Side-chain changes in a nanobody designed against a FeoA-like protein

The target was ferrous iron transporter FeoA-like domain-containing protein.

Target sequence: MFITEMKEGQGGTIVSVLGGRMAVKRLADLGLTPGTQFKVLRKIRPYGPIEIEARGSNIVLGRGIALKIQIETK

Starting nanobody, numbered sequentially along the chain: QVQLQESGGGLVQPGGSLRLSCAASGFTSSINVMRWYRQAPGEEREFVAFIILSSGRINYADSVKGRFTISRDNGKNTLYLQMNSLKPEDTAVYFCVAGDSNFRESWGQGTQVTVSS

Co-folded model of the target and the binder:
């Protein structure tokens, strides 16, 4: 399941990051690594950015990077 | 809230094995996920492995797949990392990390693993 398939208010855990070393590095710099827990705060529009809360911060993920994040829902 | 203590690090030759342990204490019933990270000198921390406690889901970094195995002992609140076929590139300080139901993280102090002939 990808993070883009989650609903607002749902929590989950990052399982893997697709897209190779660059995508892994970009997300790691935001504190988003495999095993990180998060909650979906907002989905502004269909196929648009996703705002999450993780590690005490709010992070806005563009759709391109969000499509690379596999998750397990809680 | 949760305290973590790593152990089992040391000096080994290439091709050798080590088993790391992480003993959890405090509010251990609130732990949802446990992870191993490592940091080599002059490098950023790198994800190694995780286990989601409720589902039993496990995953590994590509660099350690097939060589490392994460496991746990529910009765003793201990997380393990079995490291086989060790390489010089595995030399790092290894950290145990626990995430709780309120998304708070607890980190251990780390244990040194050195792989050198």
């Amino acid at each position: 399941m990808f993070i883009t398939e989650m609903k607002e208010g749902q929590g989950g855990t990052i399982v893997s990051v697709l897209g190779g070393r660059m995508a892994v590095k970009r997300l790691a710099d935001l504190g988003l690594t495999p095993g990180t827990q998060f909650k979906v705060l907002r989905k502004i529009r269909p196929y648009g950015p996703i705002e999450i809360e993780a590690r005490g911060s709010n992070i806005v993920l563009g759709r391109g990077i969000a499509l690379k994040i596999q998750i397990e829902t809680k | 809230q949760v305290q973590l203590q790593e152990s089992g690090g040391g000096l080994v030759q290439p091709g050798g094995s080590l088993r790391l342990s992480c003993a959890a204490s405090g509010f251990t019933s609130s732990i949802n996920v446990m992870r191993w990270y490592r940091q080599a000198p002059g490098e950023e921390r790198e994800f190694v492995a995780f286990i989601i406690l409720s589902s039993g889901r496990i995953n590994y970094a590509d660099s350690v797949k097939g060589r490392f195995t994460i496991s746990r002992d529910n009765g003793k609140n201990t997380l393990y990392l079995q490291m086989n076929s060790l390489k010089p590139e595995d030399t790092a300080v290894y950290f145990c990390v626990a995430g709780d139901s309120n998304f708070r993280e607890s980190w251990g102090q780390g244990t040194q693993v050195t792989v050198s002939s």

All structures and binding outcomes described here were computational predictions, and none was measured.

Variant 1. Ser54→Arg + Phe103→Leu. In the starting binder, Ser54 of CDR2 had no lasting target contact, while Phe103 of CDR3 lay against target Gln37, Phe38 and Lys39. The variant ranked higher and became the parent. Arg54 likewise stayed clear of the target, and Leu103 kept Gln37 and Phe38 but exchanged Lys39 for Glu53. A smaller aliphatic side chain may have fitted these strands better, although neither change was tested alone.

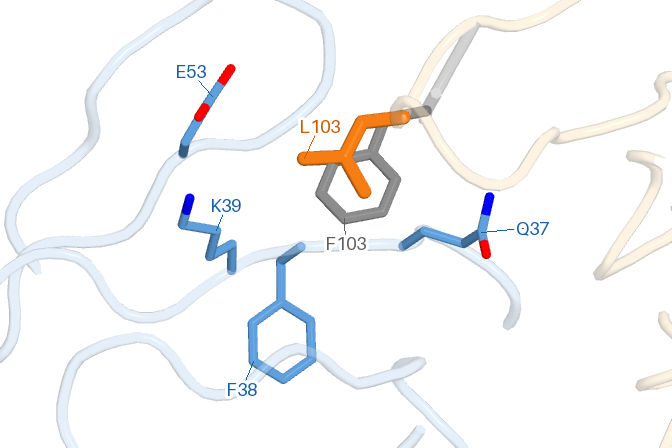
Phe103→Leu beside target Gln37, Phe38, Lys39 and Glu53, with the old side chain gray, the new one orange and target residues blue. Dashes in these pictures mark polar contacts in a single prediction; some don't hold up in repeat predictions, and the text doesn't count them.

Variant 2. Phe50→Ser + Gly99→Pro. Phe50 of CDR2 covered target Val15, Pro34 and Gly35, and Gly99 of CDR3 only grazed target Gln37. This variant was expected to be a much weaker binder and could not be placed reliably on the target. Serine would leave a nonpolar patch uncovered and proline would constrain the CDR3 backbone, so either could have been responsible.

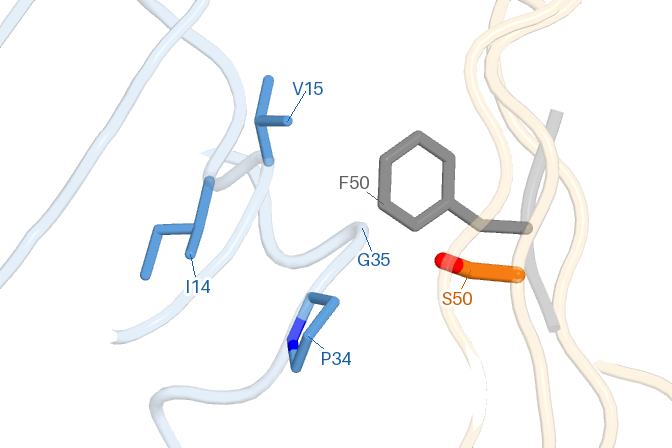
Phe50→Ser with target Ile14, Val15, Pro34 and Gly35.

Variant 3. Glu105→Tyr. Glu105 of CDR3 rested against target Arg55 and formed a salt bridge with it. The change ranked far below the parent, with no dependable model of the complex. Tyrosine can stack on arginine but lacks a negative charge, which suggested that the ion pair mattered.

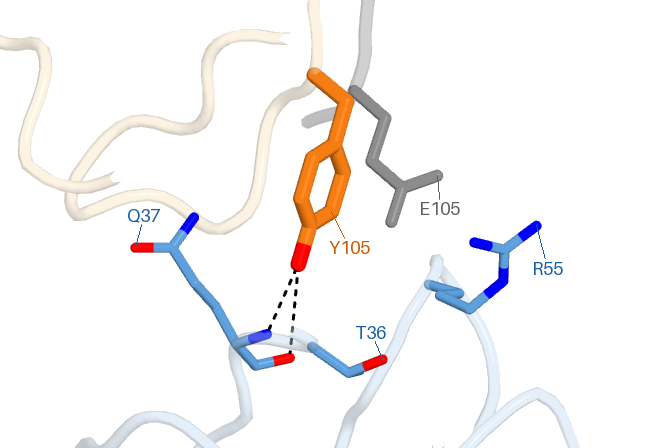
Glu105→Tyr with target Thr36, Gln37 and Arg55.

Variant 4. Val33→Phe. Val33 of CDR1 sat against target Gly35 and Gln37. A much weaker binder was predicted, and its position on the target was uncertain. Because glycine has no side chain, valine probably lay close to the target backbone, leaving too little room for a ring.

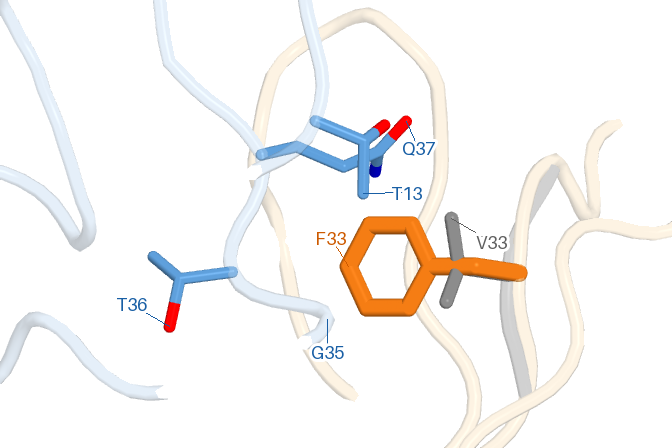
Val33→Phe overlaid on the parent's pose, with target Thr13, Gly35, Thr36 and Gln37.

Variant 5. Asn32→Asp. Asn32 of CDR1 was hydrogen-bonded to target Gln37. The variant was expected to be a stronger binder and replaced the parent. Asp32 formed a salt bridge with target Lys74, while binder Arg54 gained a salt bridge to target Glu72 and a hydrogen bond to the Thr73 backbone. Adding charge without adding bulk appeared to help both loops engage the target's C-terminal end.

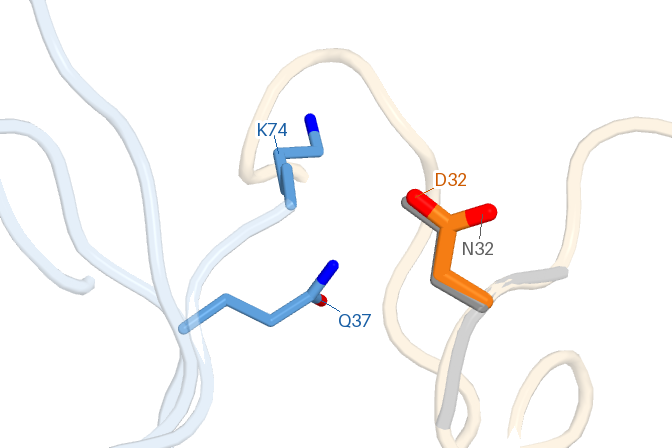
Asn32→Asp with target Gln37 and Lys74.

Variant 6. Asp32→Asn + Gly99→Leu. In the parent, Asp32 paired with target Lys74 and Gly99 just brushed target Gln37. The combination ranked far lower and yielded no trustworthy binding geometry. Restoring asparagine removed the charge, but the variant otherwise differed from variant 1 only by Leu99. This implicated position 99, which may have needed glycine's small size or backbone freedom.

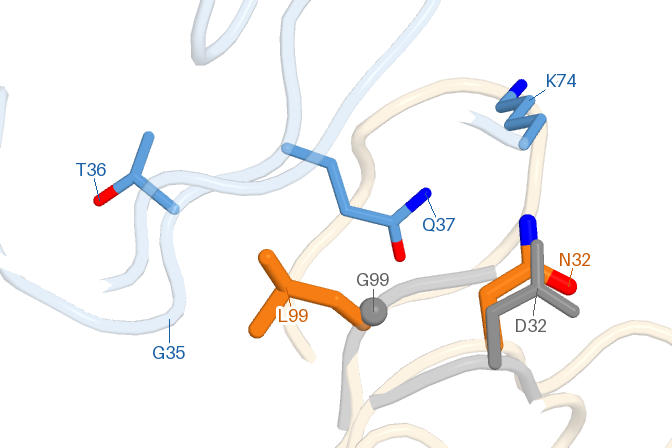
Asp32→Asn + Gly99→Leu with target Gly35, Thr36, Gln37 and Lys74.

Variant 7. Arg35→Leu. Binder Arg35, in CDR1, lay on target Gly35 and hydrogen-bonded to Thr36. The result was expected to be a far weaker binder. Leucine still touched Gly35 but could not make the hydrogen bond. Binder Tyr37 gained a hydrogen bond to target Arg55, whereas binder Val33, Phe47 and Arg54 lost contacts with target Gly35, Thr33 and Glu72, respectively. Arginine's long, polar side chain may therefore have helped seat the whole interface.

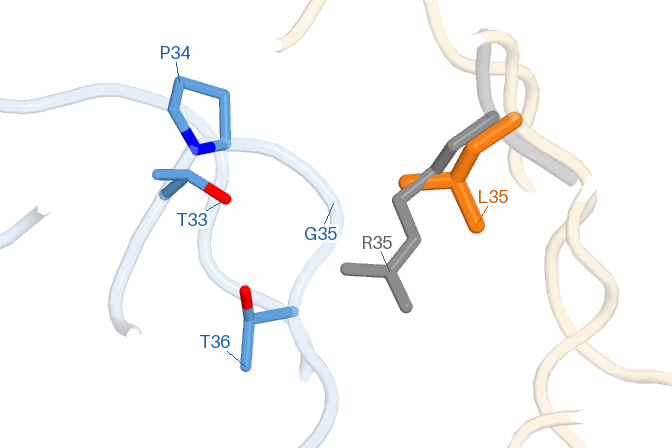
Arg35→Leu with target Thr33, Pro34, Gly35 and Thr36.

Variant 8. Ser101→Asn. Ser101 of CDR3 hydrogen-bonded through its backbone to target Lys74. The ranking was essentially unchanged, and the parent was kept. Asn101 made the same bond, as might be anticipated for a contact that did not use the side chain.

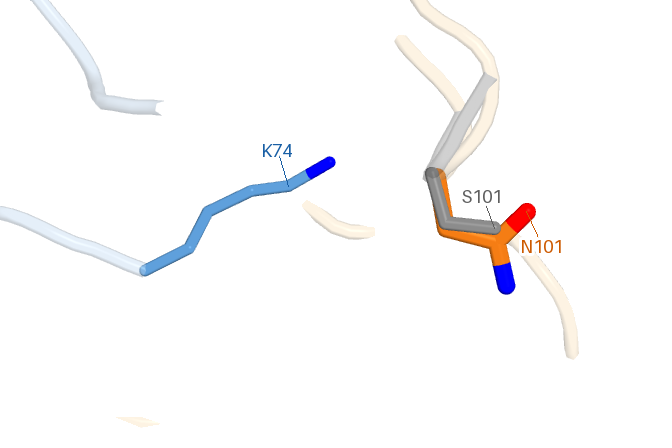
Ser101→Asn with target Lys74.

Variant 9. Ser55→Arg + Glu105→Asp. Ser55 of CDR2 hydrogen-bonded to target Glu72, and Glu105 both lay against and ion-paired with target Arg55. The variant ranked lower than the parent. The binder's new Arg55 took over the Glu72 salt bridge and Thr73 backbone bond from its neighbour Arg54, so these contacts were merely transferred. The shorter Asp105 kept its salt bridge but not its packing, and binder Phe47 left target Thr33. The contributions of the two changes could not be separated.

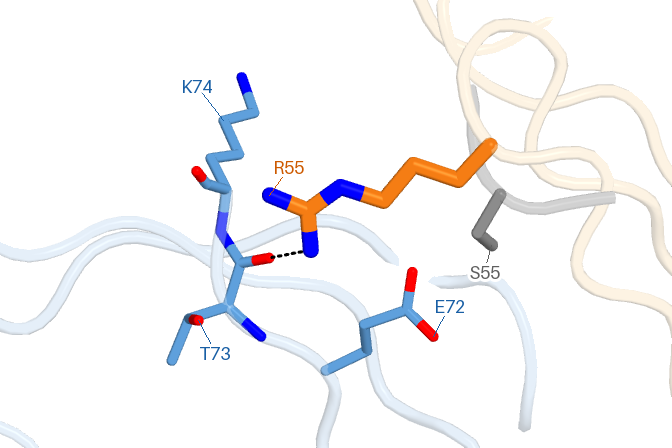
Ser55→Arg with target Glu72, Thr73 and Lys74.

Variant 10. Asp100→Ile. The backbone of Asp100, in CDR3, hydrogen-bonded to target Gln37. With isoleucine, the binder was expected to be weaker. The bond survived, but binder Val33 and Phe47 lost their contacts with target Gly35 and Thr33. The local contact did not explain the decline; a branched, nonpolar residue may have shifted the loop.

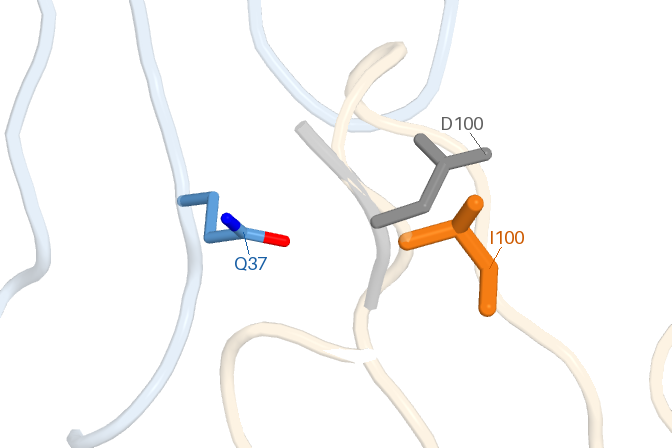
Asp100→Ile with target Gln37.

Variant 11. Gly99→Asp + Leu103→Phe. Gly99 had marginal contact with target Gln37, and Leu103 lay against target Gln37, Phe38 and Glu53. This pair ranked far lower, and no convincing complex was obtained. Phenylalanine had been accommodated in the starting design, making Asp99 the likelier cause. Proline, leucine and aspartate at 99 had now each accompanied a large decline, though always alongside another change.

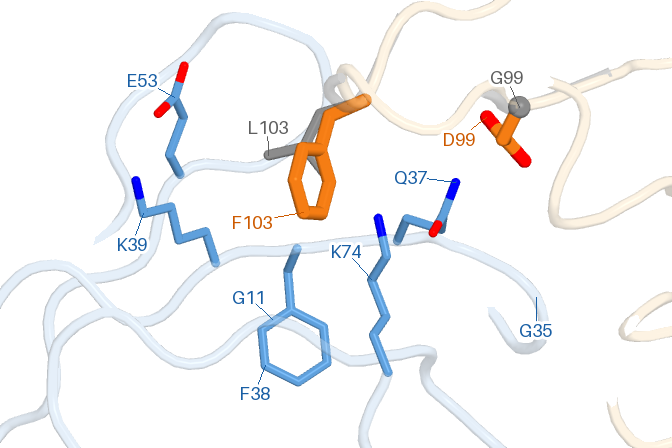
Gly99→Asp + Leu103→Phe with nearby target residues including Gln37, Phe38, Lys39 and Glu53.

Variant 12. Asn59→Tyr. Asn59 of CDR2 hydrogen-bonded to the backbone of target Val15. The variant was expected to be a weaker binder than the parent. Tyr59 instead leaned on Val15 and hydrogen-bonded to target Glu72, and binder Arg35 gained a bond to the target Gly35 backbone. However, binder Val33 and Phe47 lost packing contacts and Arg54 lost its salt bridge. The compact amide apparently suited this strand better than a bulky ring.

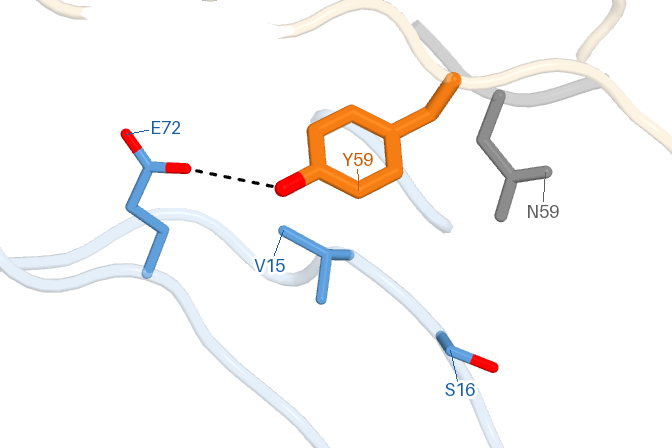
Asn59→Tyr with target Val15, Ser16 and Glu72.

Variant 13. Met34→Glu. Met34 of CDR1 made no persistent contact with the target. The change ranked higher and was carried forward. Glu34 made none either, so the contacts offered no explanation. This position usually faces the core of a nanobody, where a charge could impair folding, and the gain therefore warranted caution.

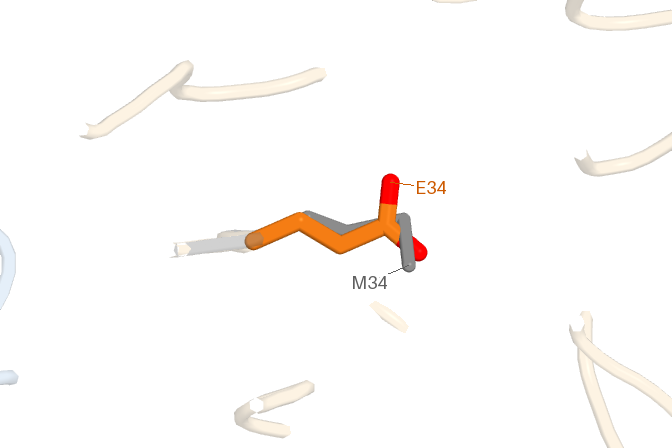
Met34→Glu, with no target residue close enough to be drawn.

Variant 14. Arg35→Gln + Leu103→Arg. Arg35 contacted target Gly35 and Thr36, while Leu103 rested on target Gln37, Phe38 and Glu53. Together the changes were expected to give a much weaker binder. Gln35 touched Gly35 and bonded to its backbone, but missed Thr36. Arg103 lay along target Gln37, Phe38 and Lys39 and formed a salt bridge with Glu53, yet approached the like-charged Lys74. As in variant 7, binder Tyr37 bonded to target Arg55 and binder Phe47 left target Thr33. That resemblance pointed to the loss of Arg35, although repulsion at 103 may have contributed.

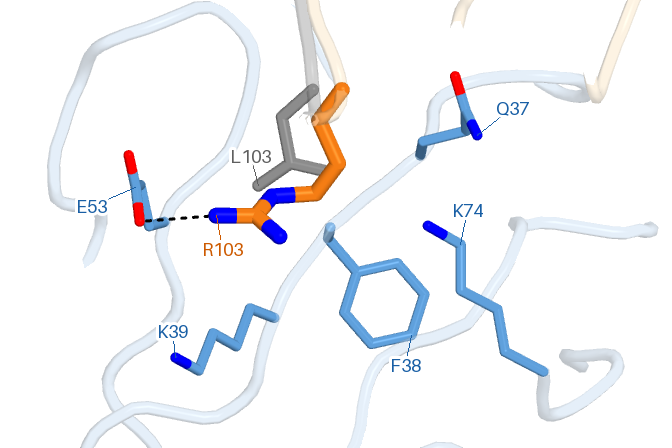
Leu103→Arg with target Gln37, Phe38, Lys39, Glu53 and Lys74.

Variant 15. Arg57→Tyr. Arg57 of CDR2 lay across target Val15 and formed a salt bridge with Glu72. Tyrosine ranked far lower. It preserved the Val15 contact but lost the salt bridge, suggesting that the positive charge was the important feature.

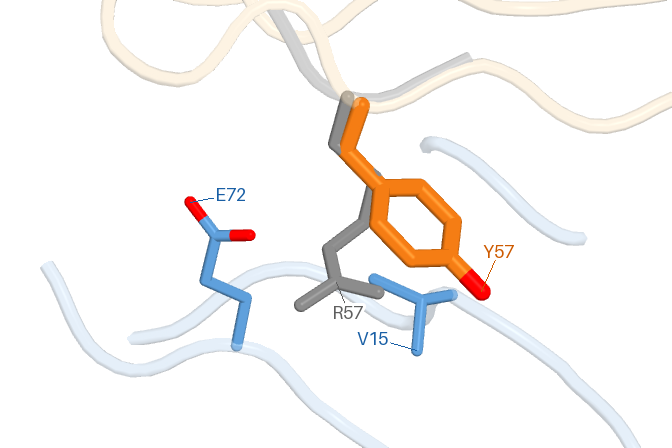
Arg57→Tyr with target Val15 and Glu72.

Variant 16. Arg35→Asp. The parent's Arg35 packed against target Gly35 and hydrogen-bonded to Thr36. The variant was expected to be a far weaker binder, and its docking was unresolved. Like leucine and glutamine, aspartate lacked arginine's reach and positive charge, both of which may have been needed here.

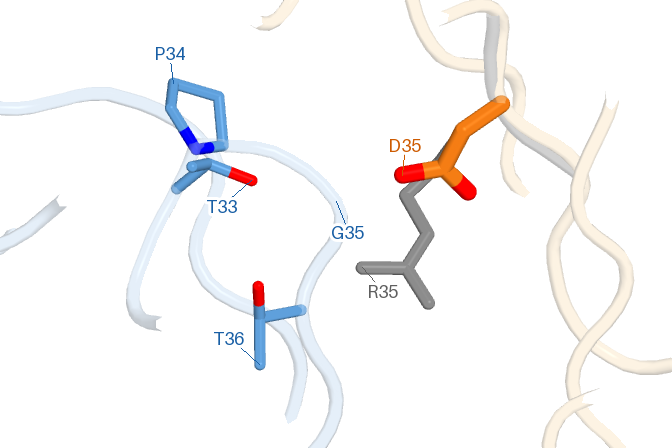
Arg35→Asp overlaid on the parent's pose, with target Thr33, Pro34, Gly35 and Thr36.

The best design was variant 13, carrying Asn32→Asp + Met34→Glu + Ser54→Arg + Phe103→Leu. It ranked far higher than the starting nanobody, with moderate confidence in its predicted interface. The salt bridges that Asp32 and Arg54 formed in variant 5 were not among its steady contacts.

Final sequence: QVQLQESGGGLVQPGGSLRLSCAASGFTSSIDVERWYRQAPGEEREFVAFIILRSGRINYADSVKGRFTISRDNGKNTLYLQMNSLKPEDTAVYFCVAGDSNLRESWGQGTQVTVSS

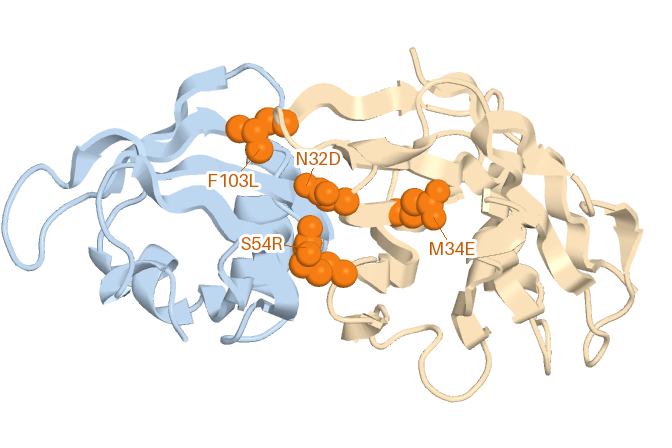
The final complex, with the target pale blue, the binder pale orange and side chains that differ from the start shown as orange spheres.

Overall, the predictions favored a close fit over target Pro34 to Gln37, flanked by charge pairs. Single changes supported a small nonpolar valine at binder 33, arginine at 35 to reach target Thr36, arginine at 57 for target Glu72, an acid at 105 for target Arg55, and asparagine at 59 for the target Val15 backbone. Aspartate was preferred at binder 32 and 100, while 101 accepted either small polar residue tried. Paired changes gave less direct support for glycine at binder 99, an aromatic ring at 50 over target Val15 and Pro34, and leucine at 103. The changes to avoid were added bulk at 33, 59 or 99, replacement of Arg35, and loss of charge at 57 or 105. New contacts did not raise the ranking when they displaced existing ones.